The binder covers a mostly helical face of a bacterial nucleotidyltransferase, where arginines and a lysine surround exposed tyrosines and a small patch of leucines. It is a 64-residue minibinder that lays two helices across this surface.

Target sequence: MLDSTPRWQYRFHNYSRAYLLLKEAVEVMEYRKLSQLEKEGVLRRFKYAIEPSWKVMRDYLESENVVLEQVTPRAVIRKAFEAKLVDNGELWMEMLDTRNSISHKYEQEEFEKLMEDLQFNYLDEFSKLYQRLNNNYPGRAASCY

Starting binder: QEMTEEEREERRRLFAAEFEEFMREHDKYMDQLRASGSPEAEEDIKEFQEEVKIIIEIFEEFMQ

The two are predicted to dock like this:
């Protein structure tokens, strides 16, 4: 059976799952302290949310006929900022750098900074991306006013 | 303020229902890609399977 679902819409489902799992873990921090094991689970969810986030940006931009001369994470994020898919390209670059640096070494200070950044800065960026792509998803009510 | 056991159980139910729907949509889309036979579809299958594998691992951890 043939289905005409655009690639970015399926990628958006993957992104949405990764985002929701991250969101649930980060929001627990609003109610209680997490154990070290729980914090490692949050870190794992953050690291895995980064990959689908830039890939959904790539697939969406391609669906809008944006030419991507390079398909590296940084190039895609830069183009997403230029296209106003994301408002804070520098914060997305910071998140990418954080994912890459944390995966090699764990310093407790870096780890606690990441938990703070997730709670107060990073989750918001994932949420904004989710909301913008969701607004373009068919099946959402198309009320504009 | 502490999240109650009832609140945790409600979150688990909602996640389980959404995860089942997610897996059905994933299986359907993989079948569509396999049926297309295009070289792009073969690469897409590999990427999506790897992404879903990670999501499954995280979901199983959440449901503990």
């Amino acid at each position: 059976m043939l289905d005409s679902t655009p690639r970015w819409q399926y990628r958006f489902h993957n992104y949405s799952r990764a985002y929701l799992l991250l969101k649930e873990a980060v929001e627990v921090m609003e109610y209680r302290k997490l154990s070290q094991l729980e914090k490692e689970g949050v870190l794992r969810r953050f690291k895995y949310a980064i990959e689908p986030s830039w890939k959904v940006m790539r697939d969406y931009l391609e669906s809008e006929n944006v030419v991507l001369e390079q398909v590296t994470p940084r190039a895609v994020i830069r183009k997403a900022f230029e296209a106003k898919l994301v408002d804070n390209g520098e914060l997305w670059m910071e998140m990418l750098d954080t994912r890459n640096s944390i995966s090699h070494k764990y310093e407790q200070e870096e780890f606690e900074k990441l938990m703070e950044d997730l709670q107060f800065n990073y989750l918001d960026e994932f949420s904004k991306l989710y909301q913008r792509l969701n607004n373009n998803y068919p099946g959402r009510a198309a009320s504009c006013y | 303020q502490e999240m109650t056991e009832e609140e945790r159980e409600e979150r688990r139910r909602l996640f389980a229902a959404e995860f089942e729907e997610f897996m059905r949509e994933h299986d359907k889309y993989m079948d569509q890609l396999r049926a297309s036979g295009s070289p792009e579809a073969e690469e897409d299958i590999k990427e999506f399977q790897e992404e879903v594998k990670i999501i499954i691992e995280i979901f199983e951890e959440f449901m503990q």

All structures and binding outcomes here come from prediction, and none has been measured.

At the start, the binder's first helix sets Phe15 against target Leu20 and Leu21, and Phe22 against target Asn14 and Arg17. Its second helix places Phe48 among the target's Arg7, Tyr10 and Arg11, and Ile58 among its Leu21, Arg45 and Tyr48. Binder Asp44, Glu47, Glu51, Glu57 and Glu61 form salt bridges with the surrounding basic residues. Each variant is compared with the parent sequence, the best design up to that point.

With E18Y and I54N, the modelled interface improves greatly. Binder Glu18, in the first helix, only grazes target Arg17 and Leu20. Tyrosine lies against both and against Tyr145, with backbone hydrogen bonds involving target Arg17 and Cys144. In the second helix, binder Asn54 keeps the isoleucine's contact with target Tyr48. The ring's broader reach probably outweighs the salt bridges lost elsewhere, though neither mutation is tested alone. This variant becomes the parent sequence.

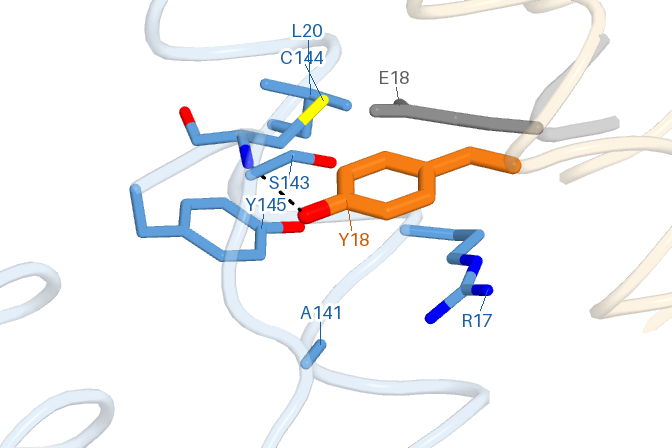
E18Y near target Arg17, Leu20, Cys144 and Tyr145, with the old side chain in gray, the new one in orange and target residues in blue. The close-ups each come from a single predicted structure, whose polar contacts are dashed; the text counts only contacts that most of the models share.

F48Y with I58N is predicted to bind far worse, and the binder can no longer be placed reliably. One mutation adds a hydroxyl to the ring nestled among target Arg7, Tyr10 and Arg11. The other puts an amide against target Leu21 and Tyr48, where a polar group may be costly to bury.

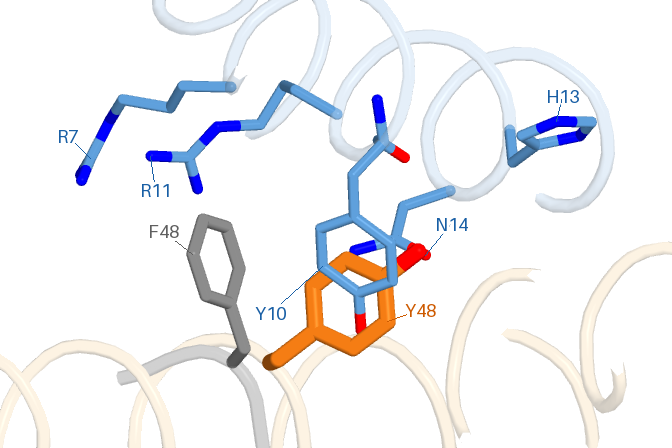
F48Y laid onto the parent's pose, with target Arg7, Tyr10 and Arg11.

D44K and I55W send computed binding sharply down, leaving no dependable pose. Lysine replaces the binder aspartate that pairs with target Arg7, plausibly turning attraction into repulsion. Tryptophan may also be too bulky where binder Ile55 meets target Asn14.

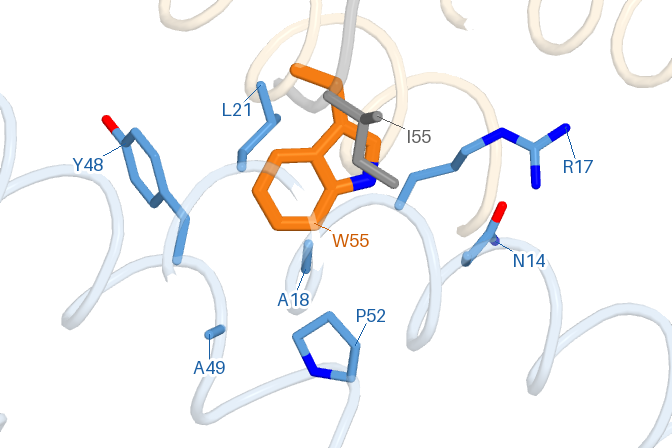
I55W with target Asn14, Arg17, Ala18 and Leu21.

The pair K28Y and F59A is predicted to be neutral. Binder Tyr28 hydrogen-bonds to and rests against target Asp3, which the lysine only skims, and Ala59 meets target Leu21 more closely than the phenylalanine does. Binder Phe15, Tyr18 and Phe22 each give up some contact, perhaps cancelling these gains. The parent sequence is kept.

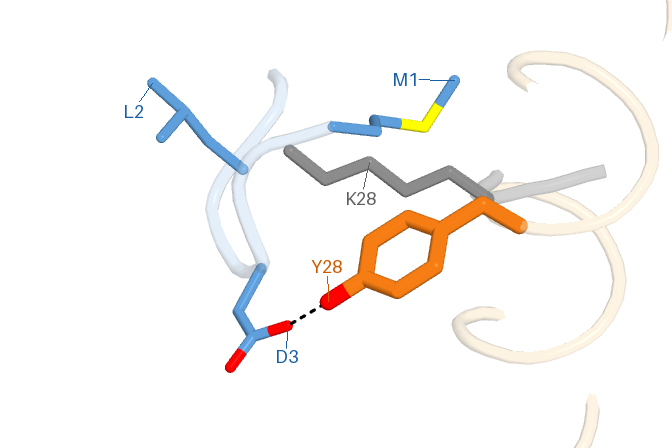
K28Y beside target Met1, Leu2 and Asp3.

When F15D accompanies E51Y, the modelled interface deteriorates severely and its arrangement becomes uncertain. Aspartate brings charge to the target's Leu20 and Leu21, next to its acidic Glu24. Tyrosine removes the carboxylate with which binder Glu51 engages target Arg11 and Asn14. Either could account for the result.

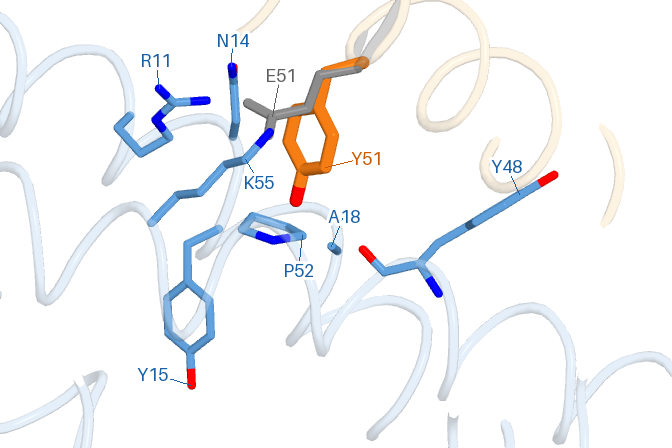
E51Y overlaid on the parent's pose, with target Arg11, Asn14, Pro52 and Lys55.

Q32N plus E47A is predicted to be strongly deleterious, with no trustworthy placement of the binder. In the parent sequence, Gln32 touches target Ser4 and hydrogen-bonds to the backbone of Thr5, while Glu47 bridges target Arg7, Arg11 and Lys55. Asparagine shortens the first side chain, but stripping the charge from the second seems the likelier cost.

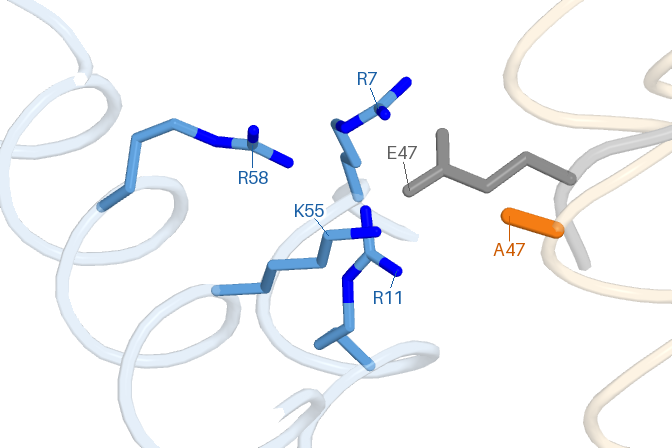
E47A set on the parent's pose, with target Arg7, Arg11, Lys55 and Arg58.

Combining Q1W with F48Y is predicted to diminish binding. The binder's first residue remains only marginally in contact with target Tyr31. Binder Tyr48 trades the phenylalanine's contact with target Arg7 for Asn14, and binder His26 and Met30 lose interactions with target Tyr10. Since a pose survives here, I58N probably contributed to the larger drop seen earlier with F48Y.

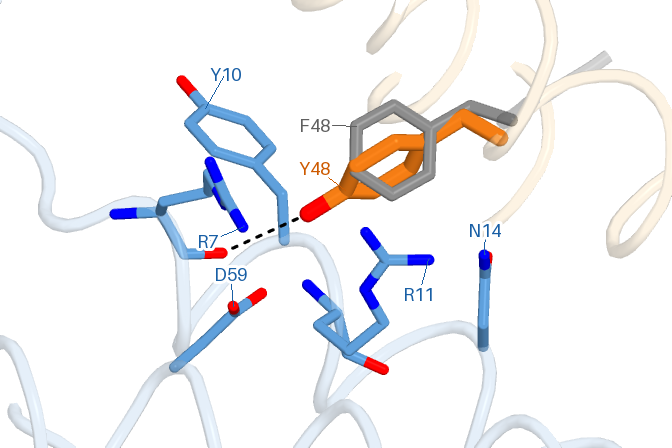
F48Y among target Arg7, Tyr10, Arg11 and Asn14.

Computed binding goes down with E47S and E61Y. Binder Ser47 hydrogen-bonds to target Arg11 and Lys55 but cannot replace the glutamate's salt bridges. Binder Tyr61 hardly reaches target Arg44, the former partner of Glu61. Both mutations remove negative charge facing basic residues, a likely reason for the decline.

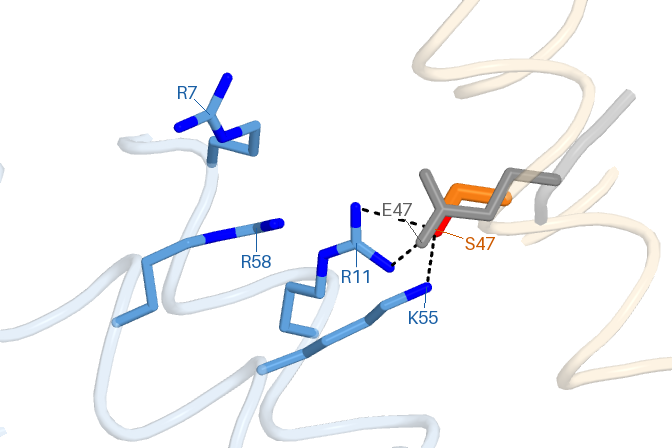
E47S with target Arg7, Arg11, Lys55 and Arg58.

E2Q and E57S leave computed binding essentially unchanged. Binder position 2, in a loop, just brushes target Tyr31 either way. Ser57 gains a hydrogen bond to target Arg44, whereas Glu57 has only a faint contact with target Tyr48. Neither glutamate holds a salt bridge in the parent sequence, which may explain the tolerance. The mutations are not carried forward.

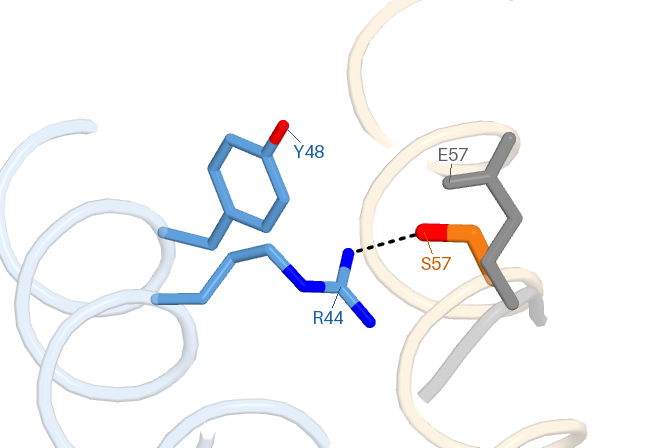
E57S near target Arg44 and Tyr48.

The variant with F22Y and F59M is predicted to bind worse. Binder Tyr22 retains the contacts with target Asn14 and Arg17, adds His13 and hydrogen-bonds to Asn14, while Met59 settles against target Leu21. These local gains do not explain the outcome. Binder His26, Tyr29 and Met30 do lose interactions around target Thr5 and Tyr10, as in other variants with unrelated mutations.

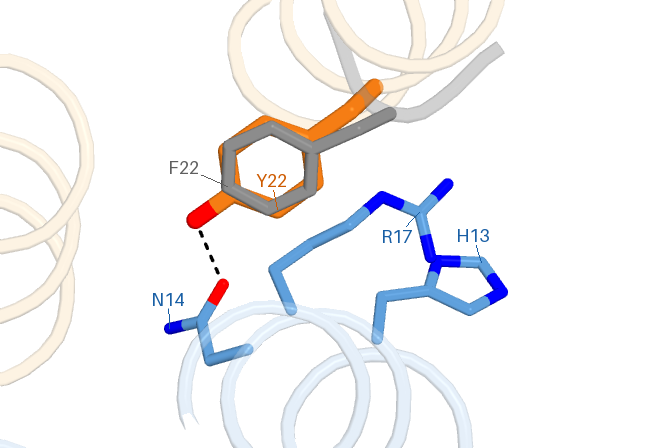
F22Y with target His13, Asn14 and Arg17.

Under F48L and F62Q, the modelled interface deteriorates markedly. Binder Leu48 touches target Arg11 but loses Arg7 and Tyr10. Near the end of the second helix, Gln62 exchanges the phenylalanine's packing against target Leu21 and Glu24 for hydrogen bonds to Glu24 and Arg45. The polar contacts apparently cannot make up for the missing rings.

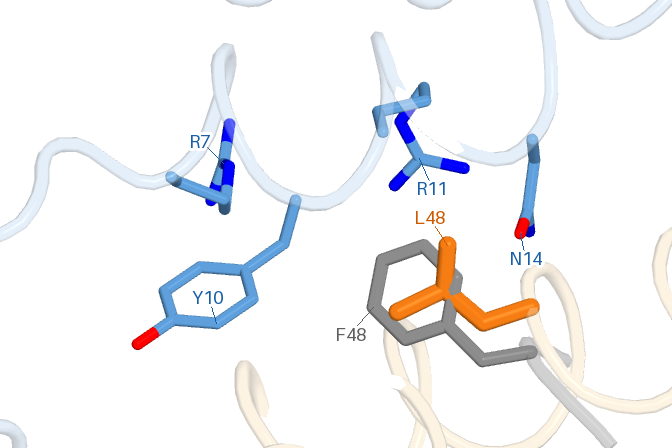
F48L with target Arg7, Tyr10, Arg11 and Asn14.

F15D together with F48E is predicted to diminish binding drastically, and no convincing pose emerges. The binder loses the ring covering the target's leucine patch and the ring beside its Tyr10. Glutamate might seem a match for target Arg7 and Arg11, but any attraction appears insufficient when both aromatic groups are gone.

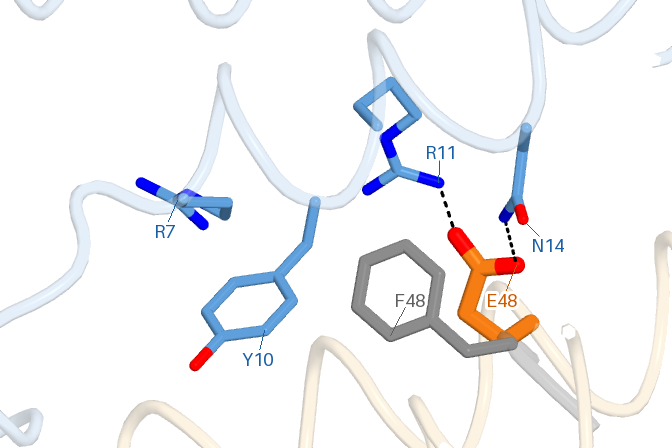
F48E with target Arg7, Tyr10, Arg11 and Asn14.

For D44I with E51T, computed binding goes down steeply and the binder's position is unresolved. Isoleucine cannot form the salt bridge to target Arg7. Threonine is uncharged and probably too short to span target Arg11, Asn14 and Pro52 as binder Glu51 does.

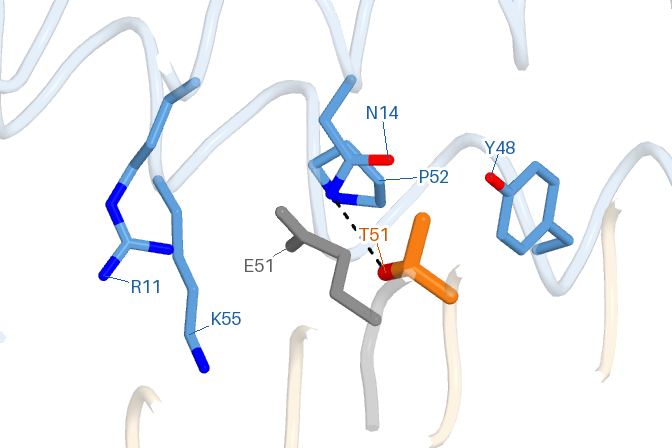
E51T with target Arg11, Asn14, Pro52 and Lys55.

Y29R and E51D are predicted to be highly deleterious, again without a reliable pose. Arginine replaces the binder ring lying against target Thr5 and Tyr10, adding positive charge to a basic region. Aspartate preserves the charge at binder position 51 but shortens its reach. Length may matter there, although Y29R could be responsible by itself.

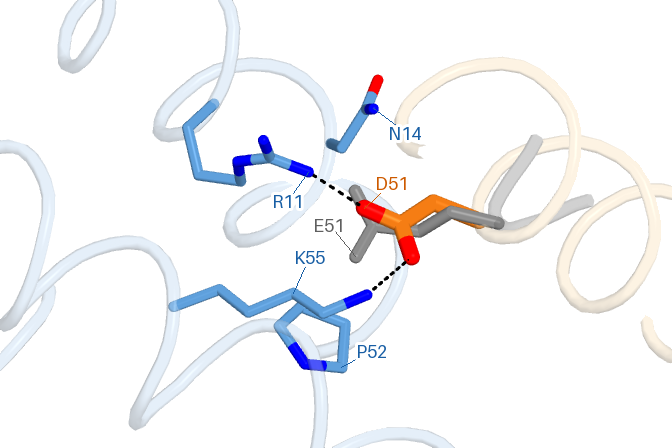
E51D with target Arg11, Asn14, Pro52 and Lys55.

E40R with I58V is predicted to boost binding. In the second helix, binder Glu40 has no persistent partner, and arginine brings a like charge near target Arg7, normally a drawback. Binder Val58 keeps the isoleucine's contacts with target Leu21, Arg45 and Tyr48, and Phe15 gains target Tyr145. A smaller nonpolar side chain may let the helix settle better, but the contacts offer no clear explanation. Both mutations enter the parent sequence.

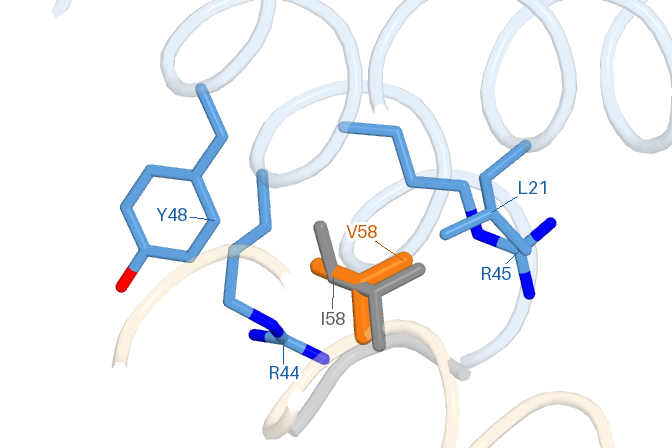
I58V among target Leu21, Arg44, Arg45 and Tyr48.

With F48L and F62L, the binder is predicted to bind much worse. Its Leu48 touches target Tyr10 and Arg11 and makes a backbone hydrogen bond with Asn14, but misses Arg7. Its Leu62 scarcely reaches target Leu21, which also loses contact with binder Phe15 and Phe19. Hydrophobicity alone seems inadequate, with ring size or shape probably mattering at one or both positions.

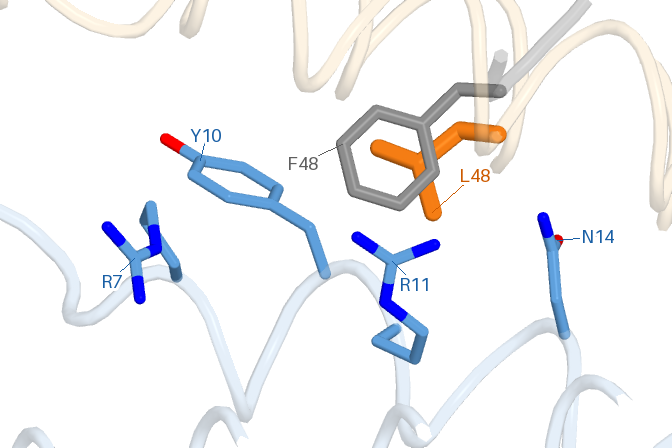
F48L beside target Arg7, Tyr10, Arg11 and Asn14.

The modelled interface improves with L14V and E25V, both in the first helix. Binder Val14 lightly touches target Cys144, where the leucine has no regular contact. Val25 gives up the glutamate's hydrogen bond to target His13 but nestles against both His13 and Tyr10, and binder Glu21 gains a salt bridge with target Arg17. A nonpolar group between those rings plausibly helps. This variant is the new parent sequence.

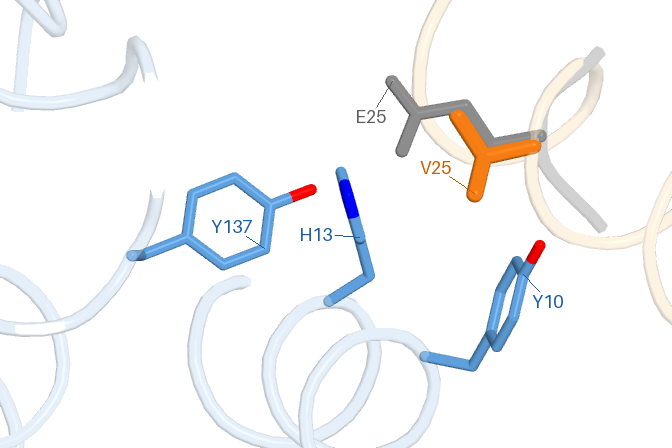
E25V with target Tyr10, His13 and Tyr137.

Q32E paired with F48L is predicted to be deleterious. Binder Glu32 hydrogen-bonds to target Thr5 and Tyr10 in place of the glutamine's contact with Asp3. Leu48 again misses target Arg7, and binder Tyr18 loses its packing against target Arg17 and Leu20. Every F48L variant is predicted to bind worse whatever its partner mutation, pointing to leucine as a shared cost.

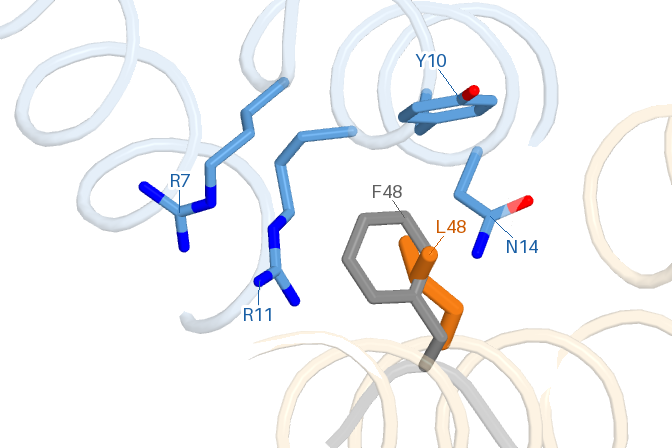
F48L near target Arg7, Tyr10, Arg11 and Asn14.

The best design overall carries L14V, E18Y, E25V, E40R, I54N and I58V. It is predicted to bind far better than the starting binder, with a confidently modelled interface in which its Arg40, still near target Arg7, forms a salt bridge with target Glu62.

Final binder: QEMTEEEREERRRVFAAYFEEFMRVHDKYMDQLRASGSPRAEEDIKEFQEEVKNIIEVFEEFMQ

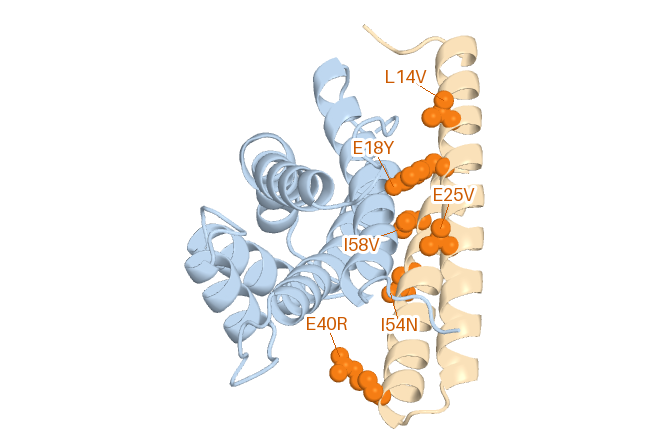
The final complex, with the target in pale blue, the binder in pale orange and side chains that differ from the start as orange spheres.

Because the mutations come in pairs, individual preferences remain inferences. The predictions favor aromatic binder residues at the main packing sites: Phe48 among target Arg7, Tyr10 and Arg11, Phe15 and Phe62 over target Leu21, and Tyr18 along target Arg17 and Leu20. They also favor keeping Phe22 and Tyr29 in the first helix. Compact nonpolar side chains suit binder position 25, against target Tyr10 and His13, and position 58, against target Leu21 and Tyr48.

Facing the target's Arg7, Arg11, Lys55 and Arg44, the predictions favor the binder's acidic Asp44, Glu47, Glu51 and Glu61, while positions 2, 28 and 57 appear more permissive. They argue against removing those acids, putting charged or polar groups on the leucine patch, placing tryptophan at binder position 55, or replacing Phe48, even with tyrosine or leucine.